# Shaping a minibinder for a YbaK domain protein

A tyrosine on one of the target's strands offers a binder a broad aromatic ring to lean on. The target is a YbaK/aminoacyl-tRNA synthetase-associated domain-containing protein from Nitrososphaerota, and our 68-residue minibinder meets it with two helices and the loop between them. All structures and binding effects here are computed rather than measured, and they may be mistaken.

Target sequence: MPGVDEVRRFIEEHGLDARILEFDEPVKTVEEAARRSGADPSEIVKTMILIADDRPVAAMIQGDKRIDLGKLRRVLEVNYVRLARPSEVLKLLGVGIGAISPLLNSTKRIRCVMDERILRKNTVLAGGGSEKTLILVKPRDLAEILKPEIADISKA

Starting binder: DAGLELAVRLQDELKDWMQDNFGFELFLFAPDEAYEIQDLIEQILDADPERRERLRREVERRMRRLMA

Backbone model:
């Protein structure tokens, strides 16, 4: 799996304190990820790709929350934000939607916003580069790597 | 700006429905119609008031049909 191989290489090359979790079945939803990992949905990070005034943005929110596009628009100081189409994600990241991970090189080059609530967790699960893969990682390490804007971008 | 506020509200509603109905919150596999509606919503940004009202009605009609 090309996405998983890239994530694994990054972890090894940087000595990152992260673990790759591989499953026999897909972990495509927060519910599936929570069930198969034993984690609470609030400990799972959704990485969404959006288009903000024609530029890509990666937004990270907790699994039990929904993104607030109005808050995001204001934080980004852009006119409008929409969801990226599946074809746009593939073009931008070189992987399909099911393989998104914050540790992909292409994700690290995109403007990133992280919901502040994520930093309150000791560890979180995020996409690992395939539909059957998660990574267990410290949110502070993700923030150091991605250098995201930290803000409240979730619905109450 | 009334146009911007309307577009943001409609986009937020569509996004929530897409996330709730397609079995994943990490990845969205929404039908093409959802993305076509998103395109109409974006047109509201540059619309004068008359066109904006027509777009709002069309978007809401298509969203109701999609969400039925």
């Amino acid at each position: 799996m090309p996405g998983v191989d890239e994530v694994r290489r990054f972890i090894e090359e940087h000595g990152l304190d992260a673990r790759i979790l591989e499953f026999d079945e897909p972990v495509k939803t927060v519910e599936e990820a929570a069930r198969r990992s034993g984690a609470d949905p609030s400990e799972i990070v959704k990485t969404m790709i959006l288009i903000a005034d024609d530029r890509p943005v990666a937004a990270m929110i907790q699994g039990d929350k929904r993104i607030d596009l109005g808050k995001l628009r204001r934080v980004l100081e852009v006119n409008y934000v929409r969801l990226a189409r599946p074809s746009e994600v593939l073009k931008l990241l070189g992987v399909g939607i099911g393989a998104i991970s914050p540790l992909l090189n292409s994700t690290k080059r995109i403007r990133c916003v992280m919901d502040e609530r994520i930093l309150r967790k000791n560890t979180v699960l995020a996409g690992g580069g395939s539909e059957k893969t998660l990574i267990l990682v410290k949110p502070r390490d993700l923030a150091e790597i991605l250098k995201p804007e930290i803000a409240d971008i979730s619905k109450a | 700006d009334a146009g911007l506020e309307l577009a943001v509200r409609l986009q937020d509603e569509l996004k929530d429905w897409m996330q709730d109905n397609f079995g994943f919150e990490l990845f969205l596999f929404a039908p093409d119609e959802a993305y076509e509606i998103q395109d109409l919503i974006e047109q509201i940004l540059d619309a004068d008031p008359e066109r904006r009202e027509r777009l709002r009605r069309e978007v809401e009609r298509r969203m109701r049909r999609l969400m039925a």

Each trial changes the reference, meaning the best binder so far, and only improvements are carried forward.

Trial 1. Carrying Leu4Tyr/Ala7Pro/Leu26Ile, the binder is predicted to attach far less firmly. Originally, Ala7 rests on the target's Tyr80 and Leu26 on its Val30, while Leu4 only grazes the surface. The variant cannot be placed reliably. Proline may disrupt the first helix, though the three effects cannot be separated.

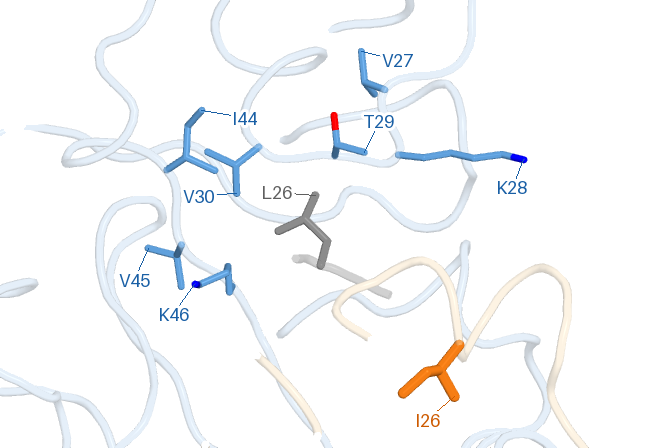
Leu26Ile overlaid on the earlier pose, with the old side chain gray, the new one orange and target residues, including Lys28 and Val30, blue. Dashes in these pictures mark polar contacts in a single prediction; the text counts only contacts that most of the models share.

Trial 2. Bottom line on Gln19Pro/Leu26Ile: much poorer predicted binding. Gln19 starts against the target's Met48, and the variant finds no dependable binding position. A helical proline is again a suspect, since it cannot donate a backbone hydrogen bond, but both trials also share Leu26Ile.

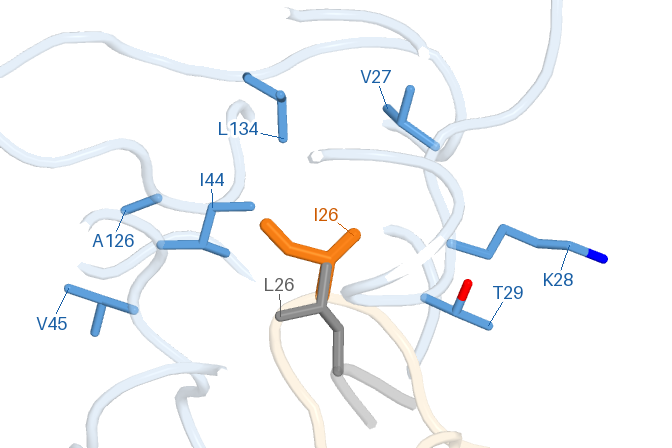
Leu26Ile near the target's Val27, Lys28 and Leu134.

Trial 3. With Gln11Ile introduced, modelled affinity holds about steady. Either side chain lies against the target's Tyr80, suggesting that both can cover the ring adequately. Gln11 stays.

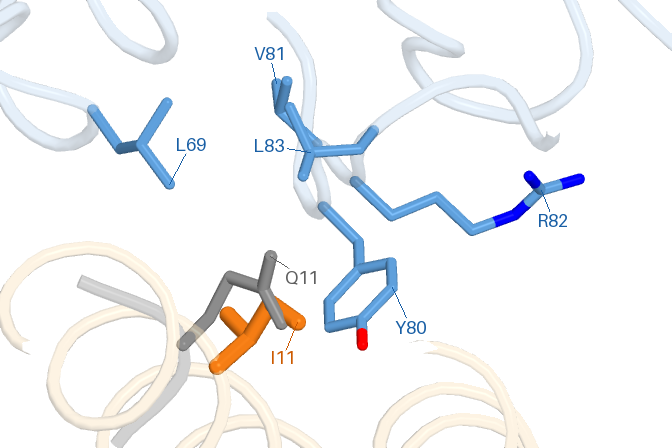
Gln11Ile beside the target's Tyr80 and Arg82.

Trial 4. Ala7Val/Phe24Met is expected to make the binder inferior to the reference. Valine only brushes the target's Tyr80, where alanine sat snugly, and methionine gives up phenylalanine's contact with the target's Thr29. Either loss could matter, as could valine's weaker taste for helices.

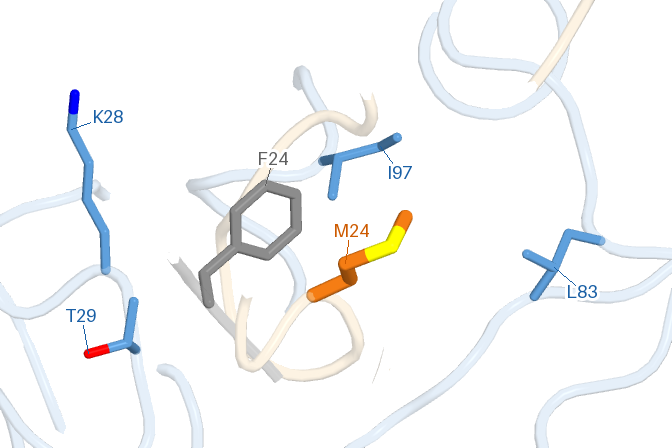
Phe24Met with the target's Lys28 and Thr29.

Trial 5. Carrying Asp12Pro, the binder is predicted to hold on far more weakly. Asp12 forms a salt bridge with the target's Lys155, whereas the variant yields no trustworthy complex. Proline removes the charge and probably distorts the middle of the first helix.

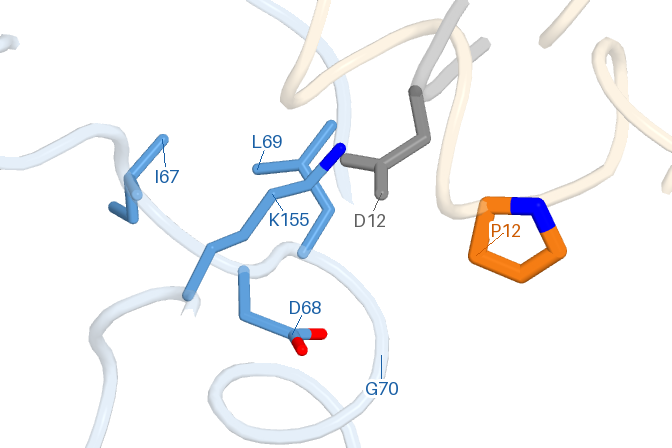
Asp12Pro overlaid on the earlier pose, near the target's Leu69 and Lys155.

Trial 6. The verdict on Asp20Glu: improved predicted binding. Both acids pair with the target's Arg66. Elsewhere, Gln11 gains a hydrogen bond to the target's Tyr80, and Leu4 settles against its Asn79. Glutamate's extra reach may let the helix seat better. This becomes the reference.

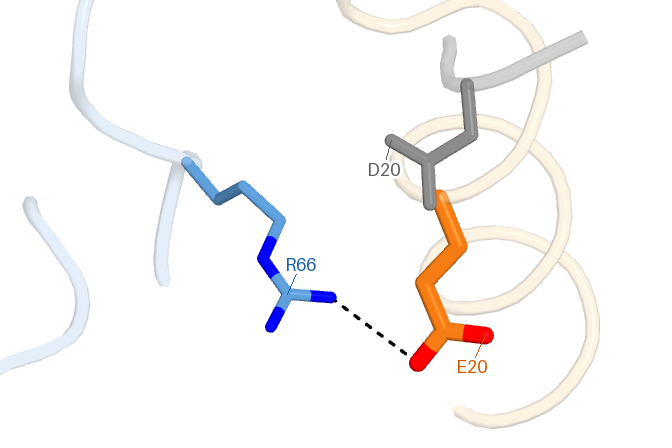
Asp20Glu beside the target's Arg66.

Trial 7. With Gln19Glu introduced, computed affinity falls. In the current reference, Gln19 hydrogen-bonds to the backbone of the target's Ile67. Glutamate trades that bond for a salt bridge to the target's Lys46, and the binder's loop loses backbone bonds to the target's Lys28 and Val30. The new charge pair apparently fails to compensate.

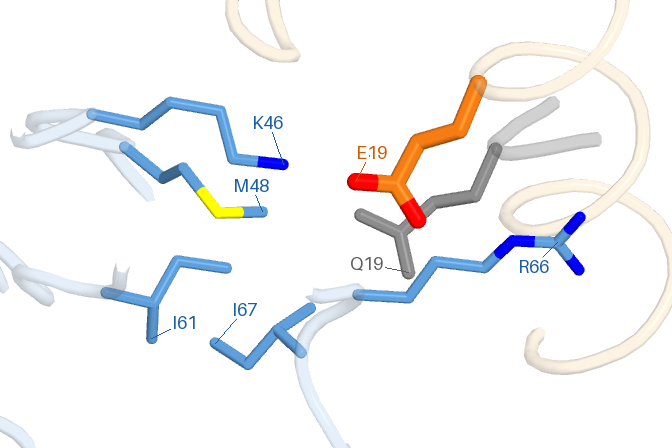
Gln19Glu among the target's Lys46, Arg66 and Ile67.

Trial 8. Leu26Arg is predicted to leave the binder far inferior to the reference. Leucine nestles along the target's Lys28, Thr29 and Val30, while arginine instead bonds to the target backbone at Val27 and Thr133. A long, charged side chain seems a poor substitute for that nonpolar fit.

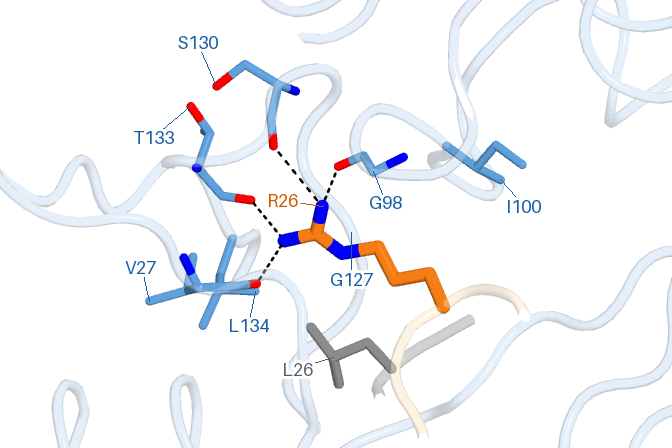
Leu26Arg with the target's Val27, Thr133 and Leu134.

Trial 9. Carrying Leu4Ser/Gln19Tyr, the binder is expected to attach much less firmly. Serine loses leucine's contact with the target's Asn79. Tyrosine still touches the target's Arg66 but lacks the bond to its Ile67, echoing trial 7, although either change could be responsible.

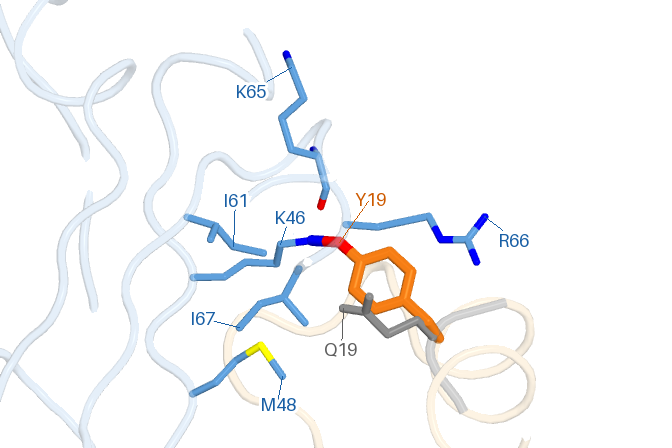
Gln19Tyr near the target's Arg66 and Ile67.

Trial 10. Bottom line on Leu4His/Ala7Trp/Gln38Glu: far poorer modelled binding. No reliable arrangement emerges, so the causes are guesses. Histidine alters the contact with the target's Asn79, tryptophan may crowd its Tyr80, and glutamate lacks the amide with which Gln38 can bond to the backbone of its Leu83.

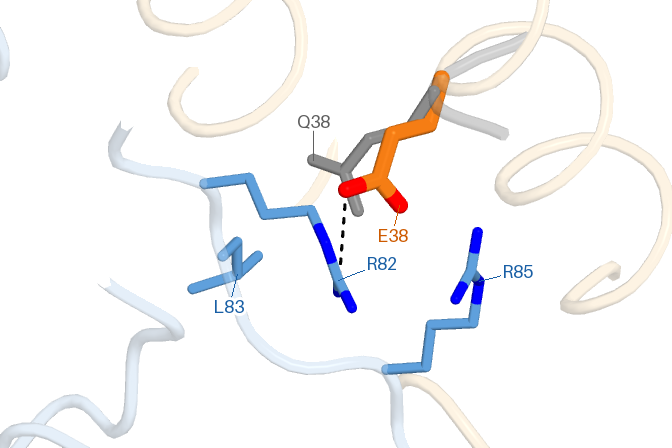
Gln38Glu with the target's Arg82, Leu83 and Arg85.

Trial 11. With Phe27His/Phe29Trp introduced, predicted affinity drops. Both phenylalanines lean on the target's Ile97. His27 keeps that contact and adds a bond to the backbone of the target's Ile49, but Trp29 leaves it and merely skims the target's Lys28. Lost nonpolar contact may outweigh the new bond.

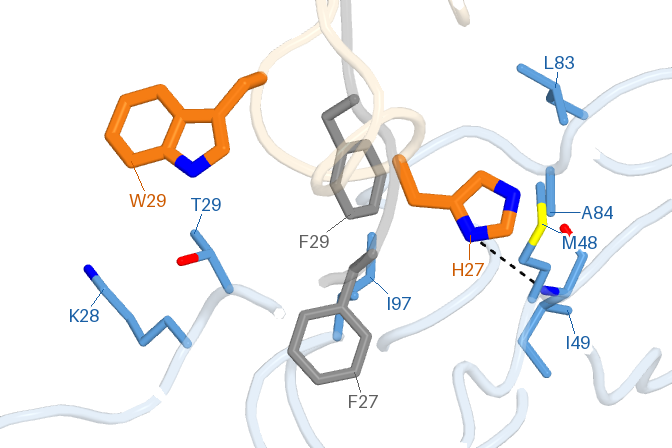
Phe27His/Phe29Trp near the target's Ile49 and Ile97, with the old binder overlaid on the new pose.

Trial 12. Phe24His is expected to make the binder superior to the reference. The backbone bond to the target's Val30 survives, while contact with its Thr29 disappears, as does the salt bridge from the binder's Glu20. These contacts do not explain the gain. His24 is carried forward.

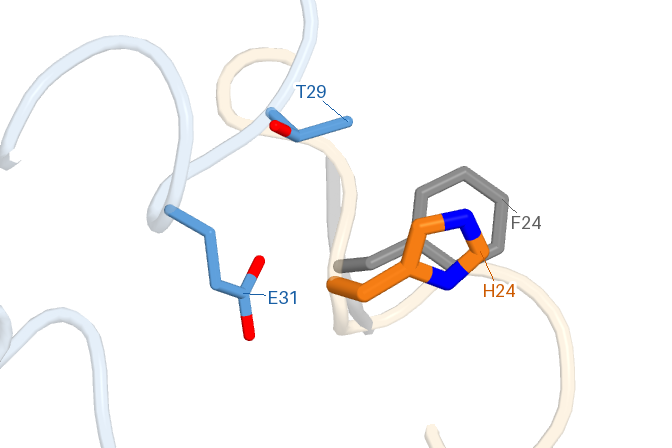
Phe24His beside the target's Thr29 and Glu31.

Trial 13. Carrying Gln11Ile/Lys15Phe/Phe27Ser, the binder is predicted to attach more firmly. Lys15 bonds to the backbone of the target's Ile67, but puts a charge among greasy residues and near the target's like-charged Lys155. Phe15 instead covers the target's Leu50, Ile67, Leu69 and Leu83. Ile11 stays on the target's Tyr80, and Ser27 swaps aromatic contacts for a bond to the backbone of its Thr47. Phe15 is a plausible contributor, but is not tested alone. All three join the reference.

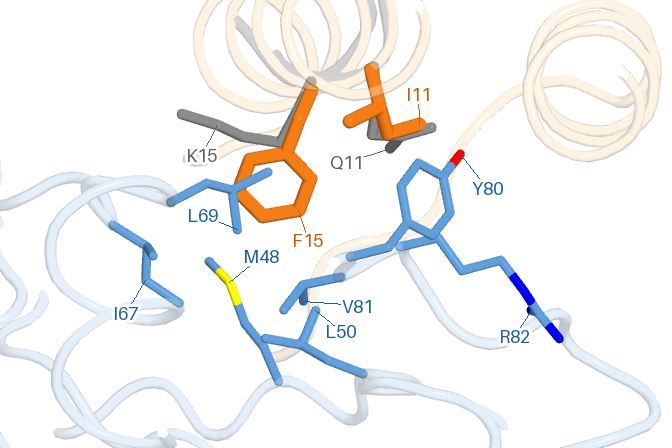
Lys15Phe and Gln11Ile with the target's Leu50, Ile67, Leu69 and Tyr80.

Trial 14. The verdict on Asp1Asn/Glu25Arg/Glu42Gln: much poorer computed binding. Glu42's salt bridge to the target's Arg82 vanishes, and the binder docks differently, with Gln42 at the target's Arg66 and Ile67. Asp1 and Glu25 make little contact beforehand, which points to the lost bridge, though removing three acids also shifts the overall charge.

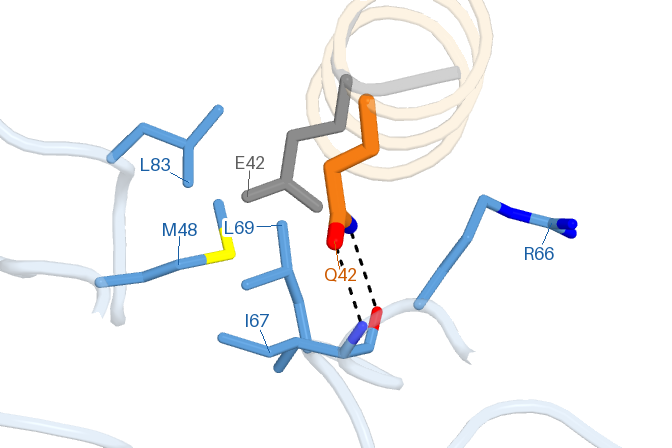
Glu42Gln near the target's Arg66 and Ile67, with the old binder overlaid on the new pose.

Trial 15. With Leu4Val/Phe15Tyr introduced, modelled affinity falls. Of phenylalanine's partners on the target, tyrosine keeps only Leu69, perhaps because its hydroxyl is unwelcome in an oily patch. The shorter Val4 also scarcely reaches the target's Asn79, so the cost may be shared.

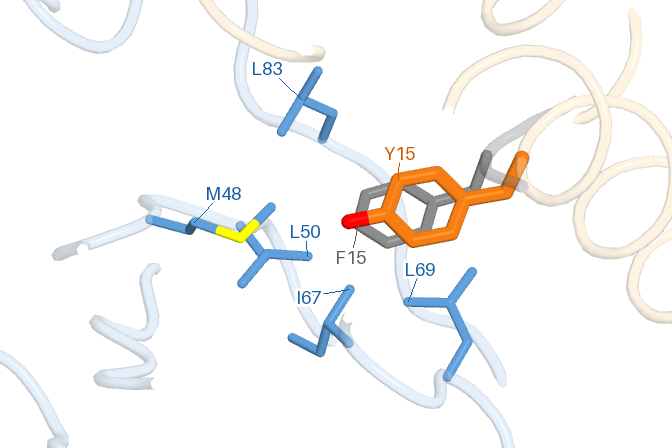
Phe15Tyr among the target's Leu50, Ile67, Leu69 and Leu83.

Trial 16. Gln19Glu is predicted to leave the binder roughly on par with the reference. This time glutamate retains the hydrogen bond to the target's Ile67 backbone, which may explain the contrast with trial 7. A change's effect can depend on its neighbours. Gln19 stays.

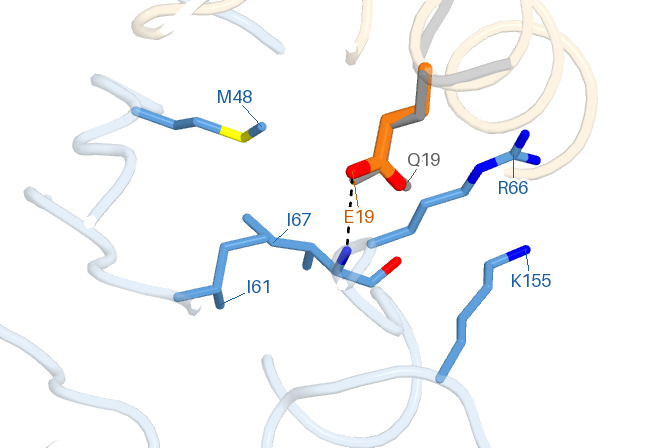
Gln19Glu with the target's Arg66, Ile67 and Lys155.

Trial 17. Carrying Leu26Tyr, the binder is expected to attach about as firmly. Tyrosine leaves the target's Lys28 to Val30 stretch for its Gly127 and Leu134. Unlike arginine in trial 8, it finds another surface to lie against, which may balance the loss. Leu26 stays.

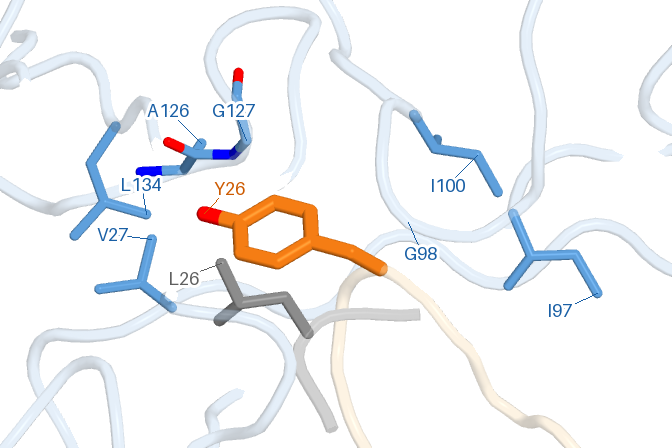
Leu26Tyr near the target's Gly127 and Leu134, with the old binder overlaid on the new pose.

Trial 18. Bottom line on Ala2Pro/Ala30Pro: improved predicted binding. Pro30 rests on the target's Leu83, which alanine hardly reaches, and may stiffen the binder's loop. Position 2 has no lasting target contact either way and sits at the start of the helix, where proline is usually tolerated. Both are kept, with their separate effects unknown.

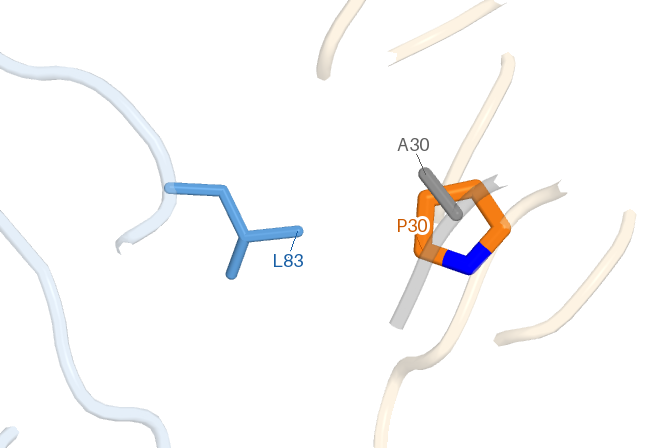
Ala30Pro beside the target's Leu83.

The best design overall carries Ala2Pro/Gln11Ile/Lys15Phe/Asp20Glu/Phe24His/Phe27Ser/Ala30Pro. It is predicted to bind far better than the start, and its interface is modelled with confidence.

Final binder: DPGLELAVRLIDELFDWMQENFGHELSLFPPDEAYEIQDLIEQILDADPERRERLRREVERRMRRLMA

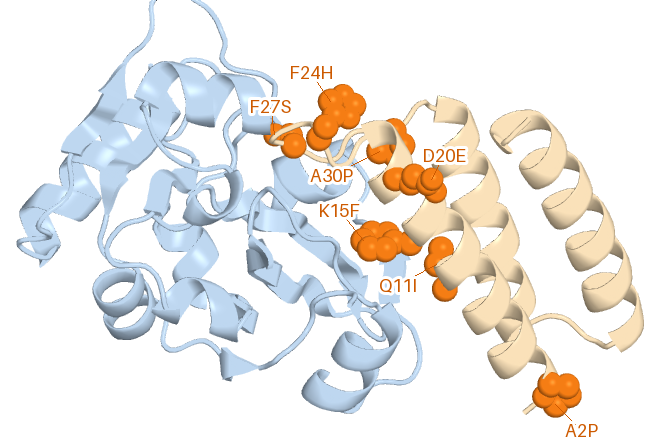
The final complex, with the target pale blue, the binder pale orange and side chains that differ from the start as orange spheres.

So what does this target want? Along the helices, the predictions favor nonpolar cover for the target's Tyr80, supplied by a small Ala7 with Ile11, Ile41 and Leu45, though glutamine also serves at 11. They favor leucine at 4 against the target's Asn79, and phenylalanine at 15 in the patch formed by its Leu50, Ile67, Leu69 and Leu83.

Around that core, they favor polar partners: a side chain at binder position 19 that hydrogen-bonds to the target's Ile67 backbone, glutamine at 38 for its Leu83 backbone, and acids at 20, 39 and 42 facing its Arg66, Arg85 and Arg82. In the binder's loop, the preference is for histidine at 24, leucine or tyrosine at 26, and nonpolar residues at 28 to 30 over the target's Leu83 and Ile97.

The predictions argue against proline inside the first helix and arginine at 26. More tentatively, since these changes come in groups, they also discourage extra bulk at 7, tyrosine at 15 or 19, and losing the acid at 42.